Biochemist: The target is a cupin type-2 domain-containing protein.

Target sequence: MVKNLFSAIPAKLEQEAFNSLLEHNAVKIERIVSEGHTSPESGWYDQDLHEWVLIIQGEGHLEFEDGRIEKMKAGDHLNIPARVKHKVCWTDPNQKTIWLAVFYQD

Starting nanobody, numbered sequentially along the chain: EVQLVESGGGLVQPGGSLRLSCAASDYIISFYTNGWYRQAPGKGREFVAAIRASGSTDYADSVKGRFTISRDNSKNTVYLQMNSLRAEDTAVYYCAARTFSRGNKEYWGQGTQVTVSS

A model of the two together, with the target as the first chain:
Amino acid sequence: MVKNLFSAIPAKLEQEAFNSLLEHNAVKIERIVSEGHTSPESGWYDQDLHEWVLIIQGEGHLEFEDGRIEKMKAGDHLNIPARVKHKVCWTDPNQKTIWLAVFYQD
Amino acid sequence: EVQLVESGGGLVQPGGSLRLSCAASDYIISFYTNGWYRQAPGKGREFVAAIRASGSTDYADSVKGRFTISRDNSKNTVYLQMNSLRAEDTAVYYCAARTFSRGNKEYWGQGTQVTVSS
Repeated sequence: MVKNLFSAIPAKLEQEAFNSLLEHNAVKIERIVSEGHTSPESGWYDQDLHEWVLIIQGEGHLEFEDGRIEKMKAGDHLNIPARVKHKVCWTDPNQKTIWLAVFYQD
Repeated sequence: EVQLVESGGGLVQPGGSLRLSCAASDYIISFYTNGWYRQAPGKGREFVAAIRASGSTDYADSVKGRFTISRDNSKNTVYLQMNSLRAEDTAVYYCAARTFSRGNKEYWGQGTQVTVSS
């Protein structure tokens, strides 16, 4: 059955919405929806899986432990290797930002 | 619904061995960091051992060389082999599955009692 990344998005988001789209032996695909949400001030994401992330619509900024900030808008994508510490430092509060995340292993 | 079920706890003499099992349902254990934590009476929950999605392992200093974490992906089960047990290893042991990623998913079992006593 064909599904659409723009459908079934709650009008109110107290926090980012996460929906699993596919889980398989080597790969996991997830939709993330943000609207002004950011990571908690303390701590970093430090995940075991590599993550390839794409913005379908909107804008979001990723901060890395070395101080690098990657500003991403619709069409932009980035690969975050496993164990590279990062967090979301900004997402556009004036629209829904839709991210597609692909997690994979060696 | 994700479920973690521990088993293998019990009473054992100092110097003895136990093997704990954590059976997982409704998720693929290889996508998570799976770990064991323990809580002794009157103390906070402390880290014991973890096995990452990559297969790499971590141990608390107090258990290095005595405990071994492993997994069997075909059985969707995580194990903790506990050797050379001491009285201070007495605790309720919990298994957990965590992503440590954006959206952080965290699941806990109900715990299994390990008692090391003469």

Structural biologist: All structures and binding effects here are computed predictions, not measurements.

Biochemist: I can only afford designs that beat the template, our best binder so far. Does S101I with R102N qualify?

Structural biologist: It doesn't; predicted binding falls sharply. In the binder's CDR3, S101 rests against target Q47. R102 forms a salt bridge with target E16, hydrogen-bonds to S34 and packs against F18, I32, Y45, V88 and W99. The variant has no reliable pose. Asparagine probably lacks the reach and charge for that pocket, though either change could contribute.

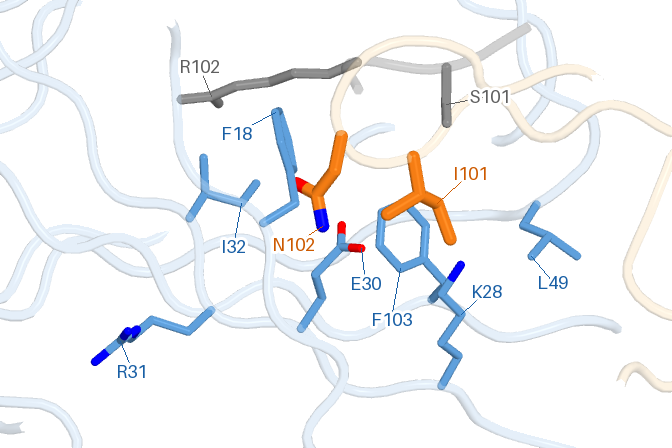
S101I and R102N overlaid on the earlier pose near target F18, I32 and F103, with old side chains gray, new ones orange and target residues blue. Dashes in these pictures mark polar contacts in a single prediction; the discussion ignores those that don't recur across predictions.

Biochemist: Does A53S leave affinity intact?

Structural biologist: Predicted affinity actually increases. In CDR2, A53 packs against target D48 and makes a backbone hydrogen bond to it. Serine keeps both and adds a hydroxyl bond to D48, which plausibly explains the gain. This becomes the template.

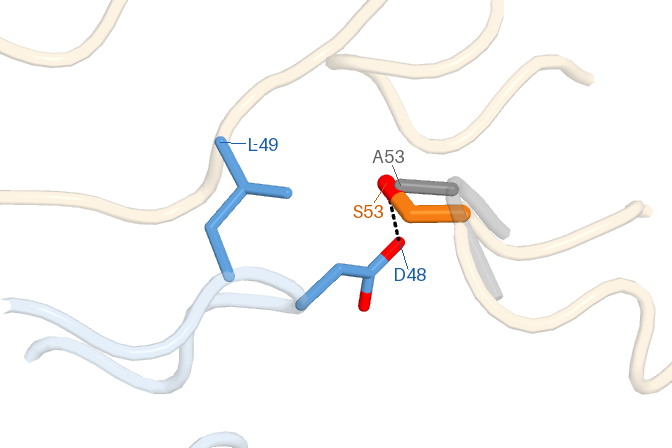
A53S beside target D48 and L49.

Biochemist: How does S30V compare with the template?

Structural biologist: It is predicted to underperform. In CDR1, S30 hydrogen-bonds to target Q105 through both backbone and side chain. Valine has no hydroxyl and only grazes target N25 and Q105. Binder F31 also loses its packing against Q105, and S53 its side-chain bond to target D48.

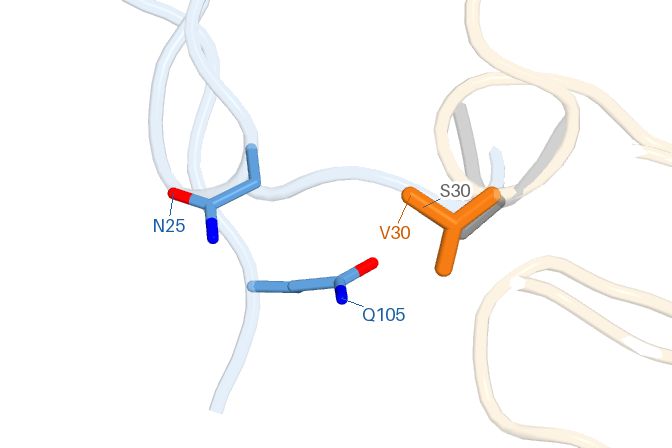
S30V beside target N25 and Q105.

Biochemist: Is S30N with T33P an upgrade?

Structural biologist: No, a predicted downgrade. N30 gives up the bonds to target Q105 and just brushes K28 and L49. Also in CDR1, T33 hydrogen-bonds to target D48, whereas proline, with no donor, finds no lasting contact. New packing between binder S101 and target F103 apparently cannot compensate.

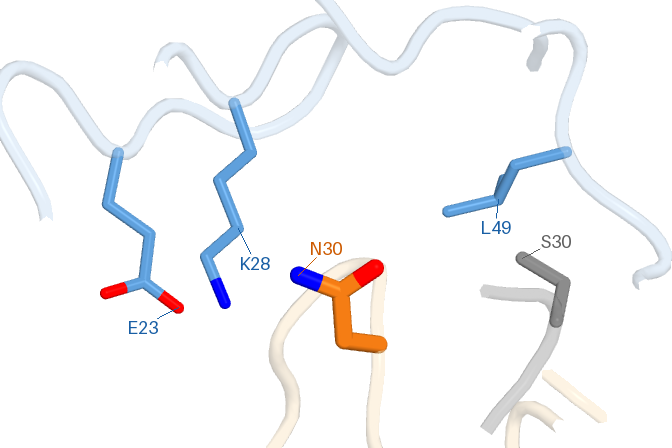
S30N near target E23, K28 and L49, with the old binder overlaid on the new pose.

Biochemist: Does S53Q earn a place in my budget?

Structural biologist: It doesn't; computed binding goes down. Glutamine keeps the backbone bond to target D48 but loses the side-chain bond and packs against L49 instead. Binder S54 gains bonds to D48 while T33 loses its own, so the longer side chain seems to rearrange this patch unfavorably.

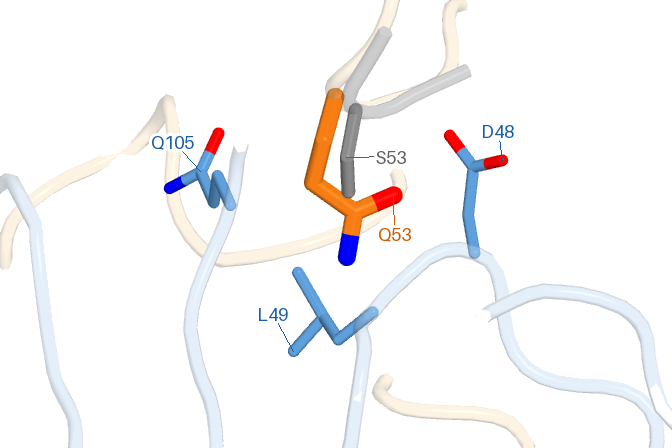
S53Q beside target D48, L49 and Q105.

Biochemist: Does affinity survive Y32K with F100W?

Structural biologist: No, predicted affinity drops steeply. In the template, Y32 in CDR1 only skims target D48, and F100 in CDR3 bonds backbone to backbone with target D46. The variant cannot be placed with confidence. Those modest contacts don't explain so large a loss, and neither change is isolated.

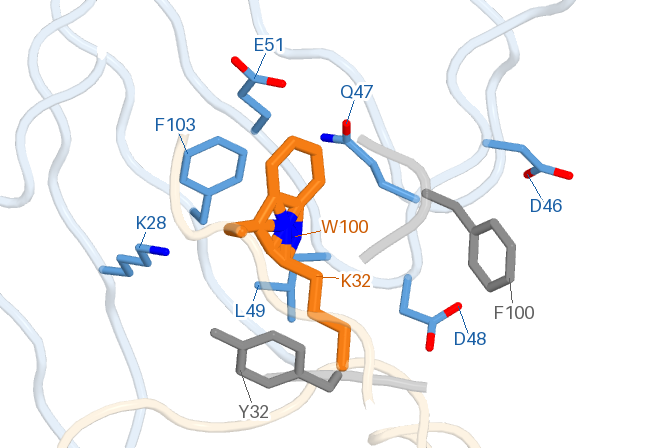
Y32K and F100W overlaid on the earlier pose near target D46, Q47 and D48.

Biochemist: Evaluate R52G with S53R against the template.

Structural biologist: It is expected to underperform badly. In CDR2, R52 forms a salt bridge with target D48, which binder S53 also hydrogen-bonds. No dependable pose emerges for the variant. Glycine removes the charge near target R83, but also the bridge, and an arginine one position along apparently cannot substitute.

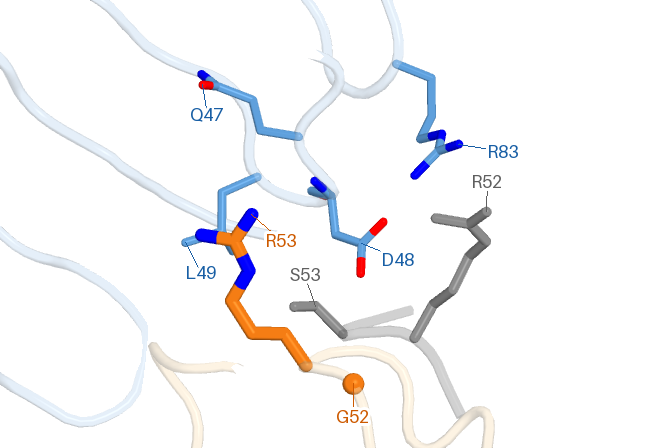
R52G and S53R near target D48, L49 and R83.

Biochemist: Would S30I be an upgrade?

Structural biologist: No, a modelled downgrade. Isoleucine trades the bonds to target Q105 for glancing contact with N25, L49 and Q105. Binder F31 and S53 lose the same contacts as with valine, suggesting that branched hydrophobic side chains suit this polar spot poorly.

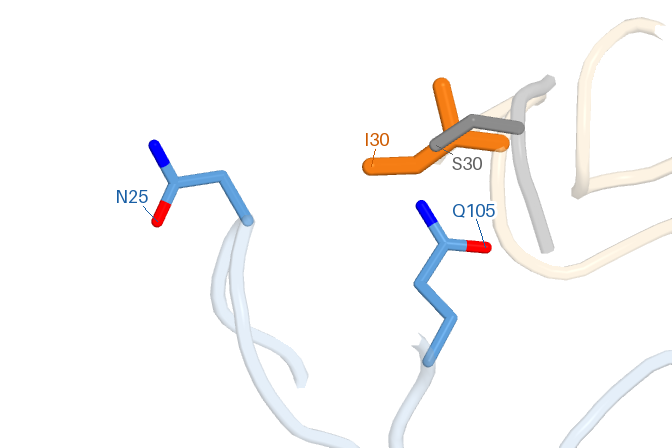
S30I beside target N25 and Q105.

Biochemist: Does Y32L with S101L qualify as an improvement?

Structural biologist: It doesn't; predicted binding is far weaker. The template has Y32 lightly touching target D48 and S101 against target Q47, while the variant has no trustworthy placement. Leucine may crowd position 101, as isoleucine might, but both come paired with another change.

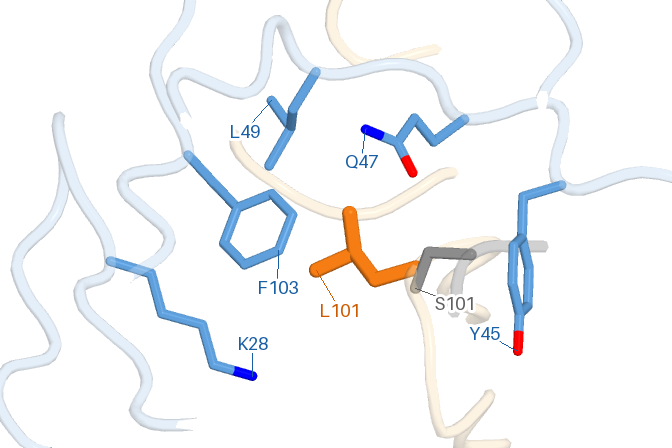
S101L near target K28, Q47 and F103.

Biochemist: Does S53V with R102M preserve affinity?

Structural biologist: No, computed affinity plunges, and the pose becomes uncertain. Valine lacks serine's hydroxyl for target D48. Methionine could offer packing to target F18 and Y45, but cannot reproduce arginine's salt bridge to E16. Both losses may matter.

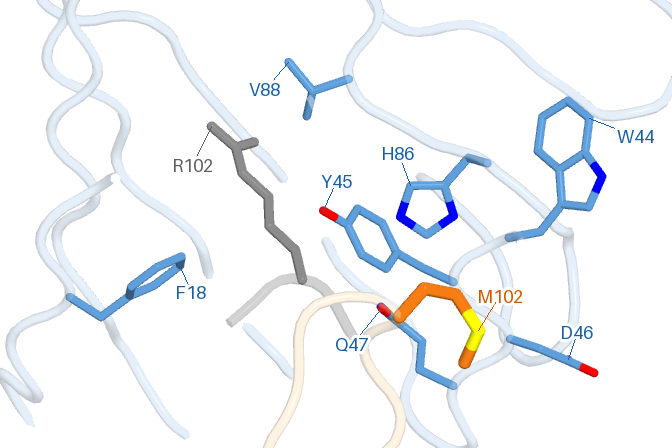
R102M overlaid on the earlier pose near target F18, Y45 and V88.

Biochemist: How does S30H with F31D measure up?

Structural biologist: It is predicted to fall far short, with no convincing pose. Binder S30 bonds to target Q105, and F31 lies across target H24 through K28, plus L49 and Q105. Burying a charged aspartate there is probably costly, although histidine may share the blame.

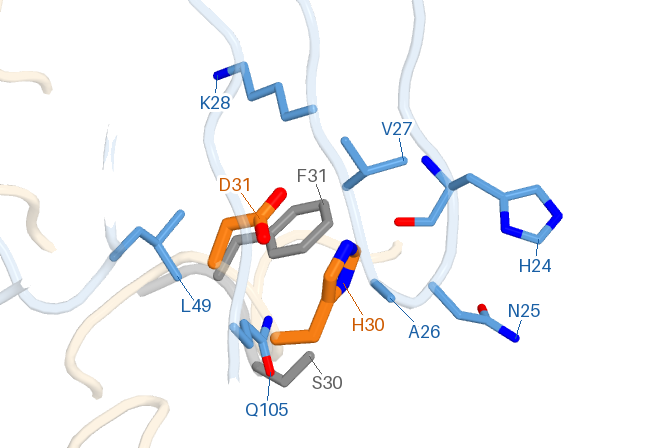
S30H and F31D overlaid on the earlier pose near target N25, V27, L49 and Q105.

Biochemist: Is I28P with S54T a step up?

Structural biologist: No, a predicted step down. In CDR1, I28 packs against target H24, whereas proline only brushes E23, H24 and N25. Neither serine nor threonine at binder position 54 holds a steady contact, but neighboring S53 loses its side-chain bond to target D48. Either loop could be responsible.

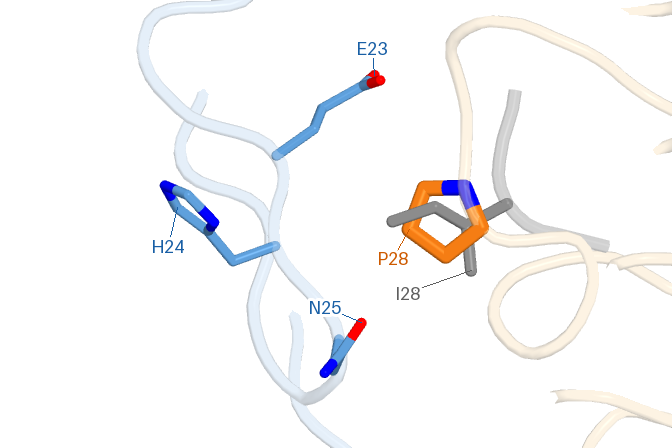
I28P beside target E23, H24 and N25.

Biochemist: Is R102H worth my budget?

Structural biologist: It isn't; modelled binding falls drastically, leaving no reliable pose. This change isolates the binder's R102. Histidine is shorter and mostly neutral, so it probably cannot both pack along target F18, I32 and Y45 and pair with E16.

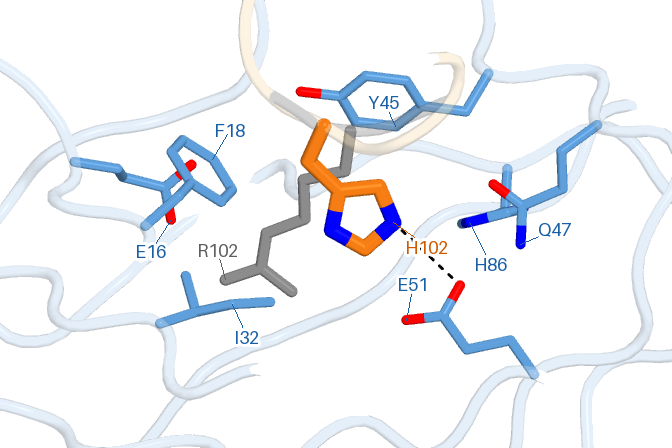
R102H near target E16, F18, I32 and Y45.

Biochemist: Does F31M with F100E leave affinity where it is?

Structural biologist: No, predicted affinity rises, and this becomes the template. M31 keeps most of phenylalanine's contacts, losing target H24 and gaining F103. E100 loses the backbone bond to target D46 and only skims Q47, D48 and L49. Binder I28 gains a backbone bond to target E23 and packing against E23 and N25, while binder T33 and S53 lose their bonds to target D48. Flexible methionine may let CDR1 settle differently, but neither change alone can take the credit.

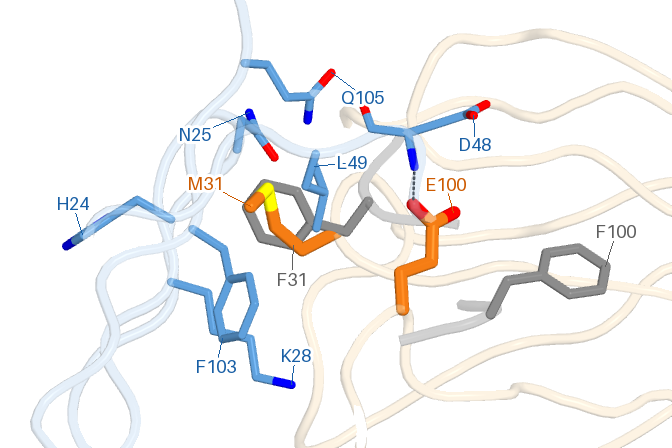
F31M and F100E near target K28, D48, L49 and F103.

Biochemist: Weigh S53N with K105R against that template.

Structural biologist: It is predicted to roughly match, so the template stays. N53 adds packing against target D48 to that against L49. In CDR3, R105 keeps lysine's contact with target F18 and adds a salt bridge to E30. Other hydrogen bonds appear, but CDR1 loses interactions with target K28, F103 and Q105, perhaps cancelling the gains.

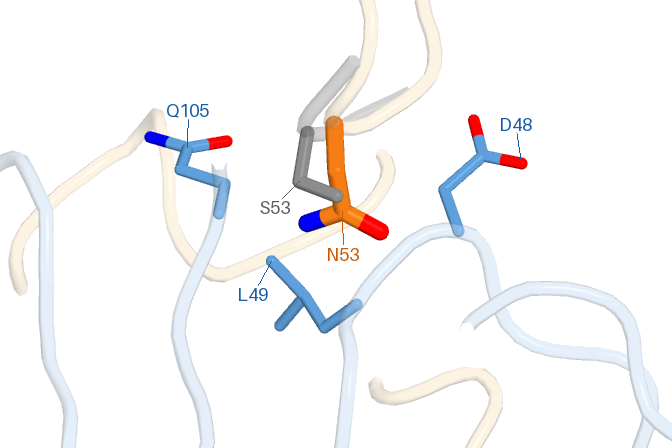
S53N beside target D48, L49 and Q105.

Biochemist: Is S30Q with G103Y an upgrade?

Structural biologist: No, a computed downgrade. In CDR3, tyrosine packs against target F18, which glycine hardly reaches. Q30 keeps the backbone bond to target Q105 but loses serine's bond to the N25 backbone. Contacts with target K28 and E16 also thin out, and these losses seem to outweigh the new packing.

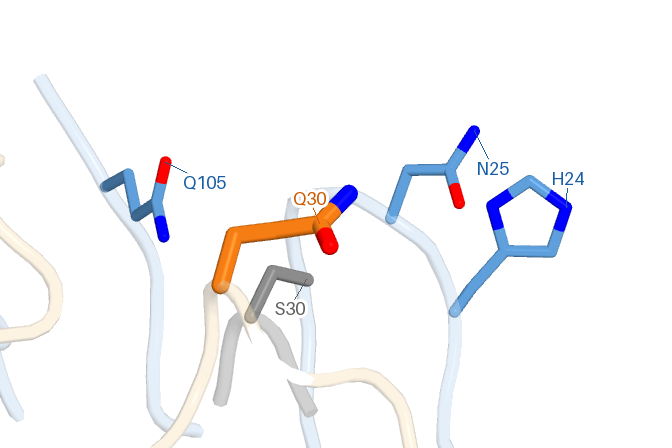
S30Q beside target H24, N25 and Q105.

Biochemist: Does R52N with R102A make the cut?

Structural biologist: It doesn't; expected binding drops heavily, with no credible pose. These changes remove the binder's salt bridges to target D48 and E16, and alanine is too small to replace R102's packing. Position 102 alone could explain it, so R52's share is unclear.

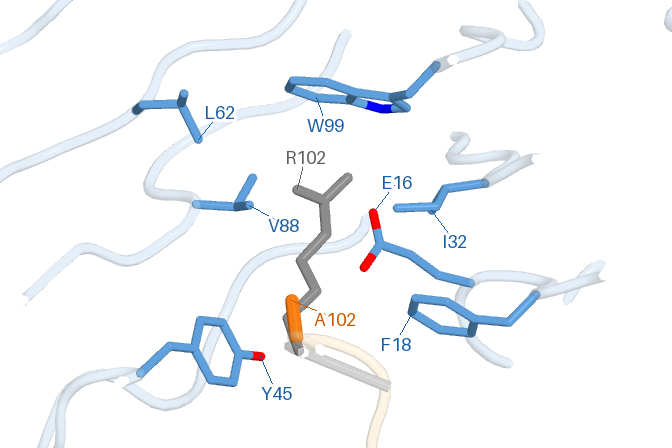
R102A overlaid on the earlier pose near target E16, F18, Y45 and W99.

Biochemist: Is affinity unchanged by S53E with G103S?

Structural biologist: No, predicted affinity increases, making this the template. E53 keeps the packing against target L49, adds D48 and makes a backbone bond to Q105. S103 packs against target F18, which glycine only grazes. Binder S54 gains a backbone bond to target D48, and E100 settles against target Q47. Together these apparently outweigh a few lost contacts and the like charges of E53 and D48, though the two changes' shares are unknown.

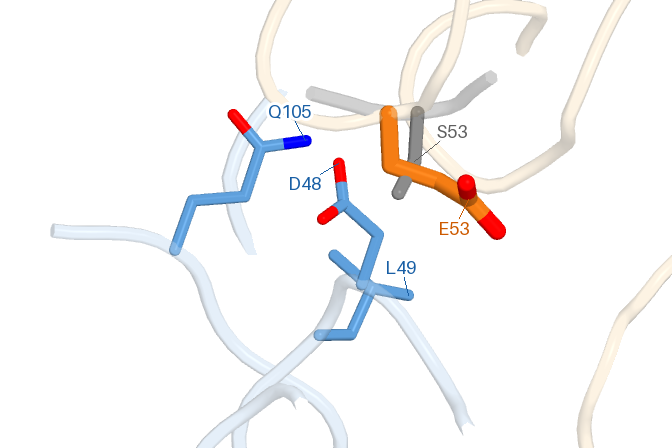
S53E beside target D48, L49 and Q105.

Biochemist: How does M31I with S101D compare?

Structural biologist: It is predicted to underperform. I31 gains target E23 but loses L49 and Q105. D101 keeps serine's packing against target F103, adds Q47 and forms a salt bridge with K28, yet sits near negatively charged E30. Binder E100 also loses target Q47. Shorter reach at 31 or repulsion at 101 could be responsible.

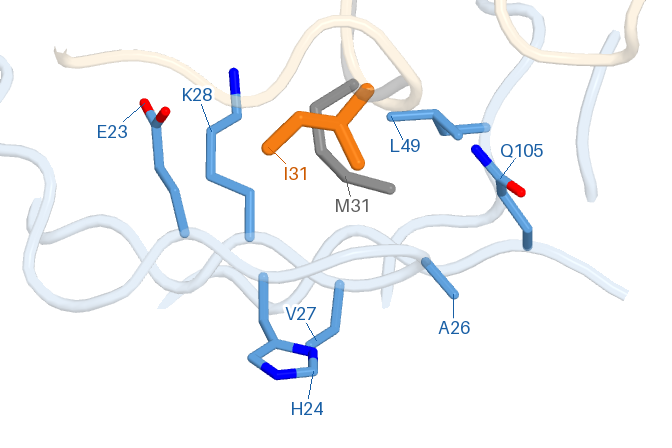
M31I near target E23, V27, L49 and Q105.

Biochemist: Which design is best overall?

Structural biologist: The one carrying F31M, A53E, F100E and G103S relative to the start. It is predicted to bind far better than the starting nanobody, with moderate confidence in its interface.

Final sequence: EVQLVESGGGLVQPGGSLRLSCAASDYIISMYTNGWYRQAPGKGREFVAAIRESGSTDYADSVKGRFTISRDNSKNTVYLQMNSLRAEDTAVYYCAARTESRSNKEYWGQGTQVTVSS

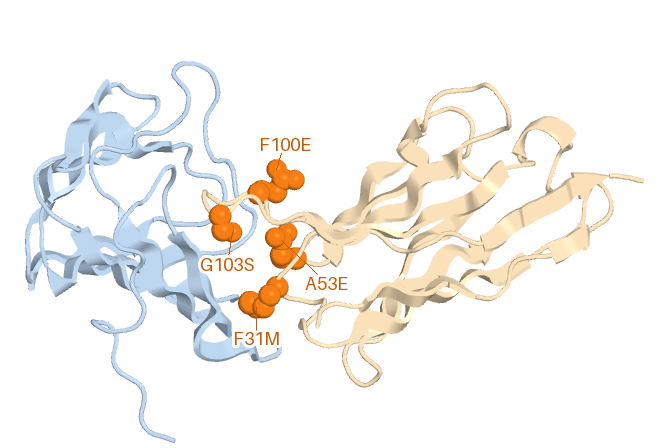
The whole final complex, with the target pale blue, the binder pale orange and side chains that differ from the start as orange spheres.

Biochemist: What does this target want from a binder?

Structural biologist: Above all, the predictions favor arginine at binder position 102, pairing with target E16 and packing among F18, I32, Y45, V88 and W99. Every design replacing it fares far worse. The best design flanks it with small serines at 101 and 103, against target F103 and F18 respectively.

In CDR1, they favor I28 against target E23 through N25, a small hydrogen-bonding serine at 30 near target N25 and Q105, and a hydrophobic side chain at 31 long enough to reach target L49. In CDR2, they favor keeping R52 and S54 against target D48, with a polar residue at 53. Serine helps there and glutamate helps alongside G103S, but glutamine hurts, so polarity is not enough. M31 and E100 are likewise supported only as a pair.

They argue against larger residues at 30 and, less certainly because the changes come paired, against aspartate at 31, prolines in CDR1, replacing Y32 and bulky hydrophobic residues at 101.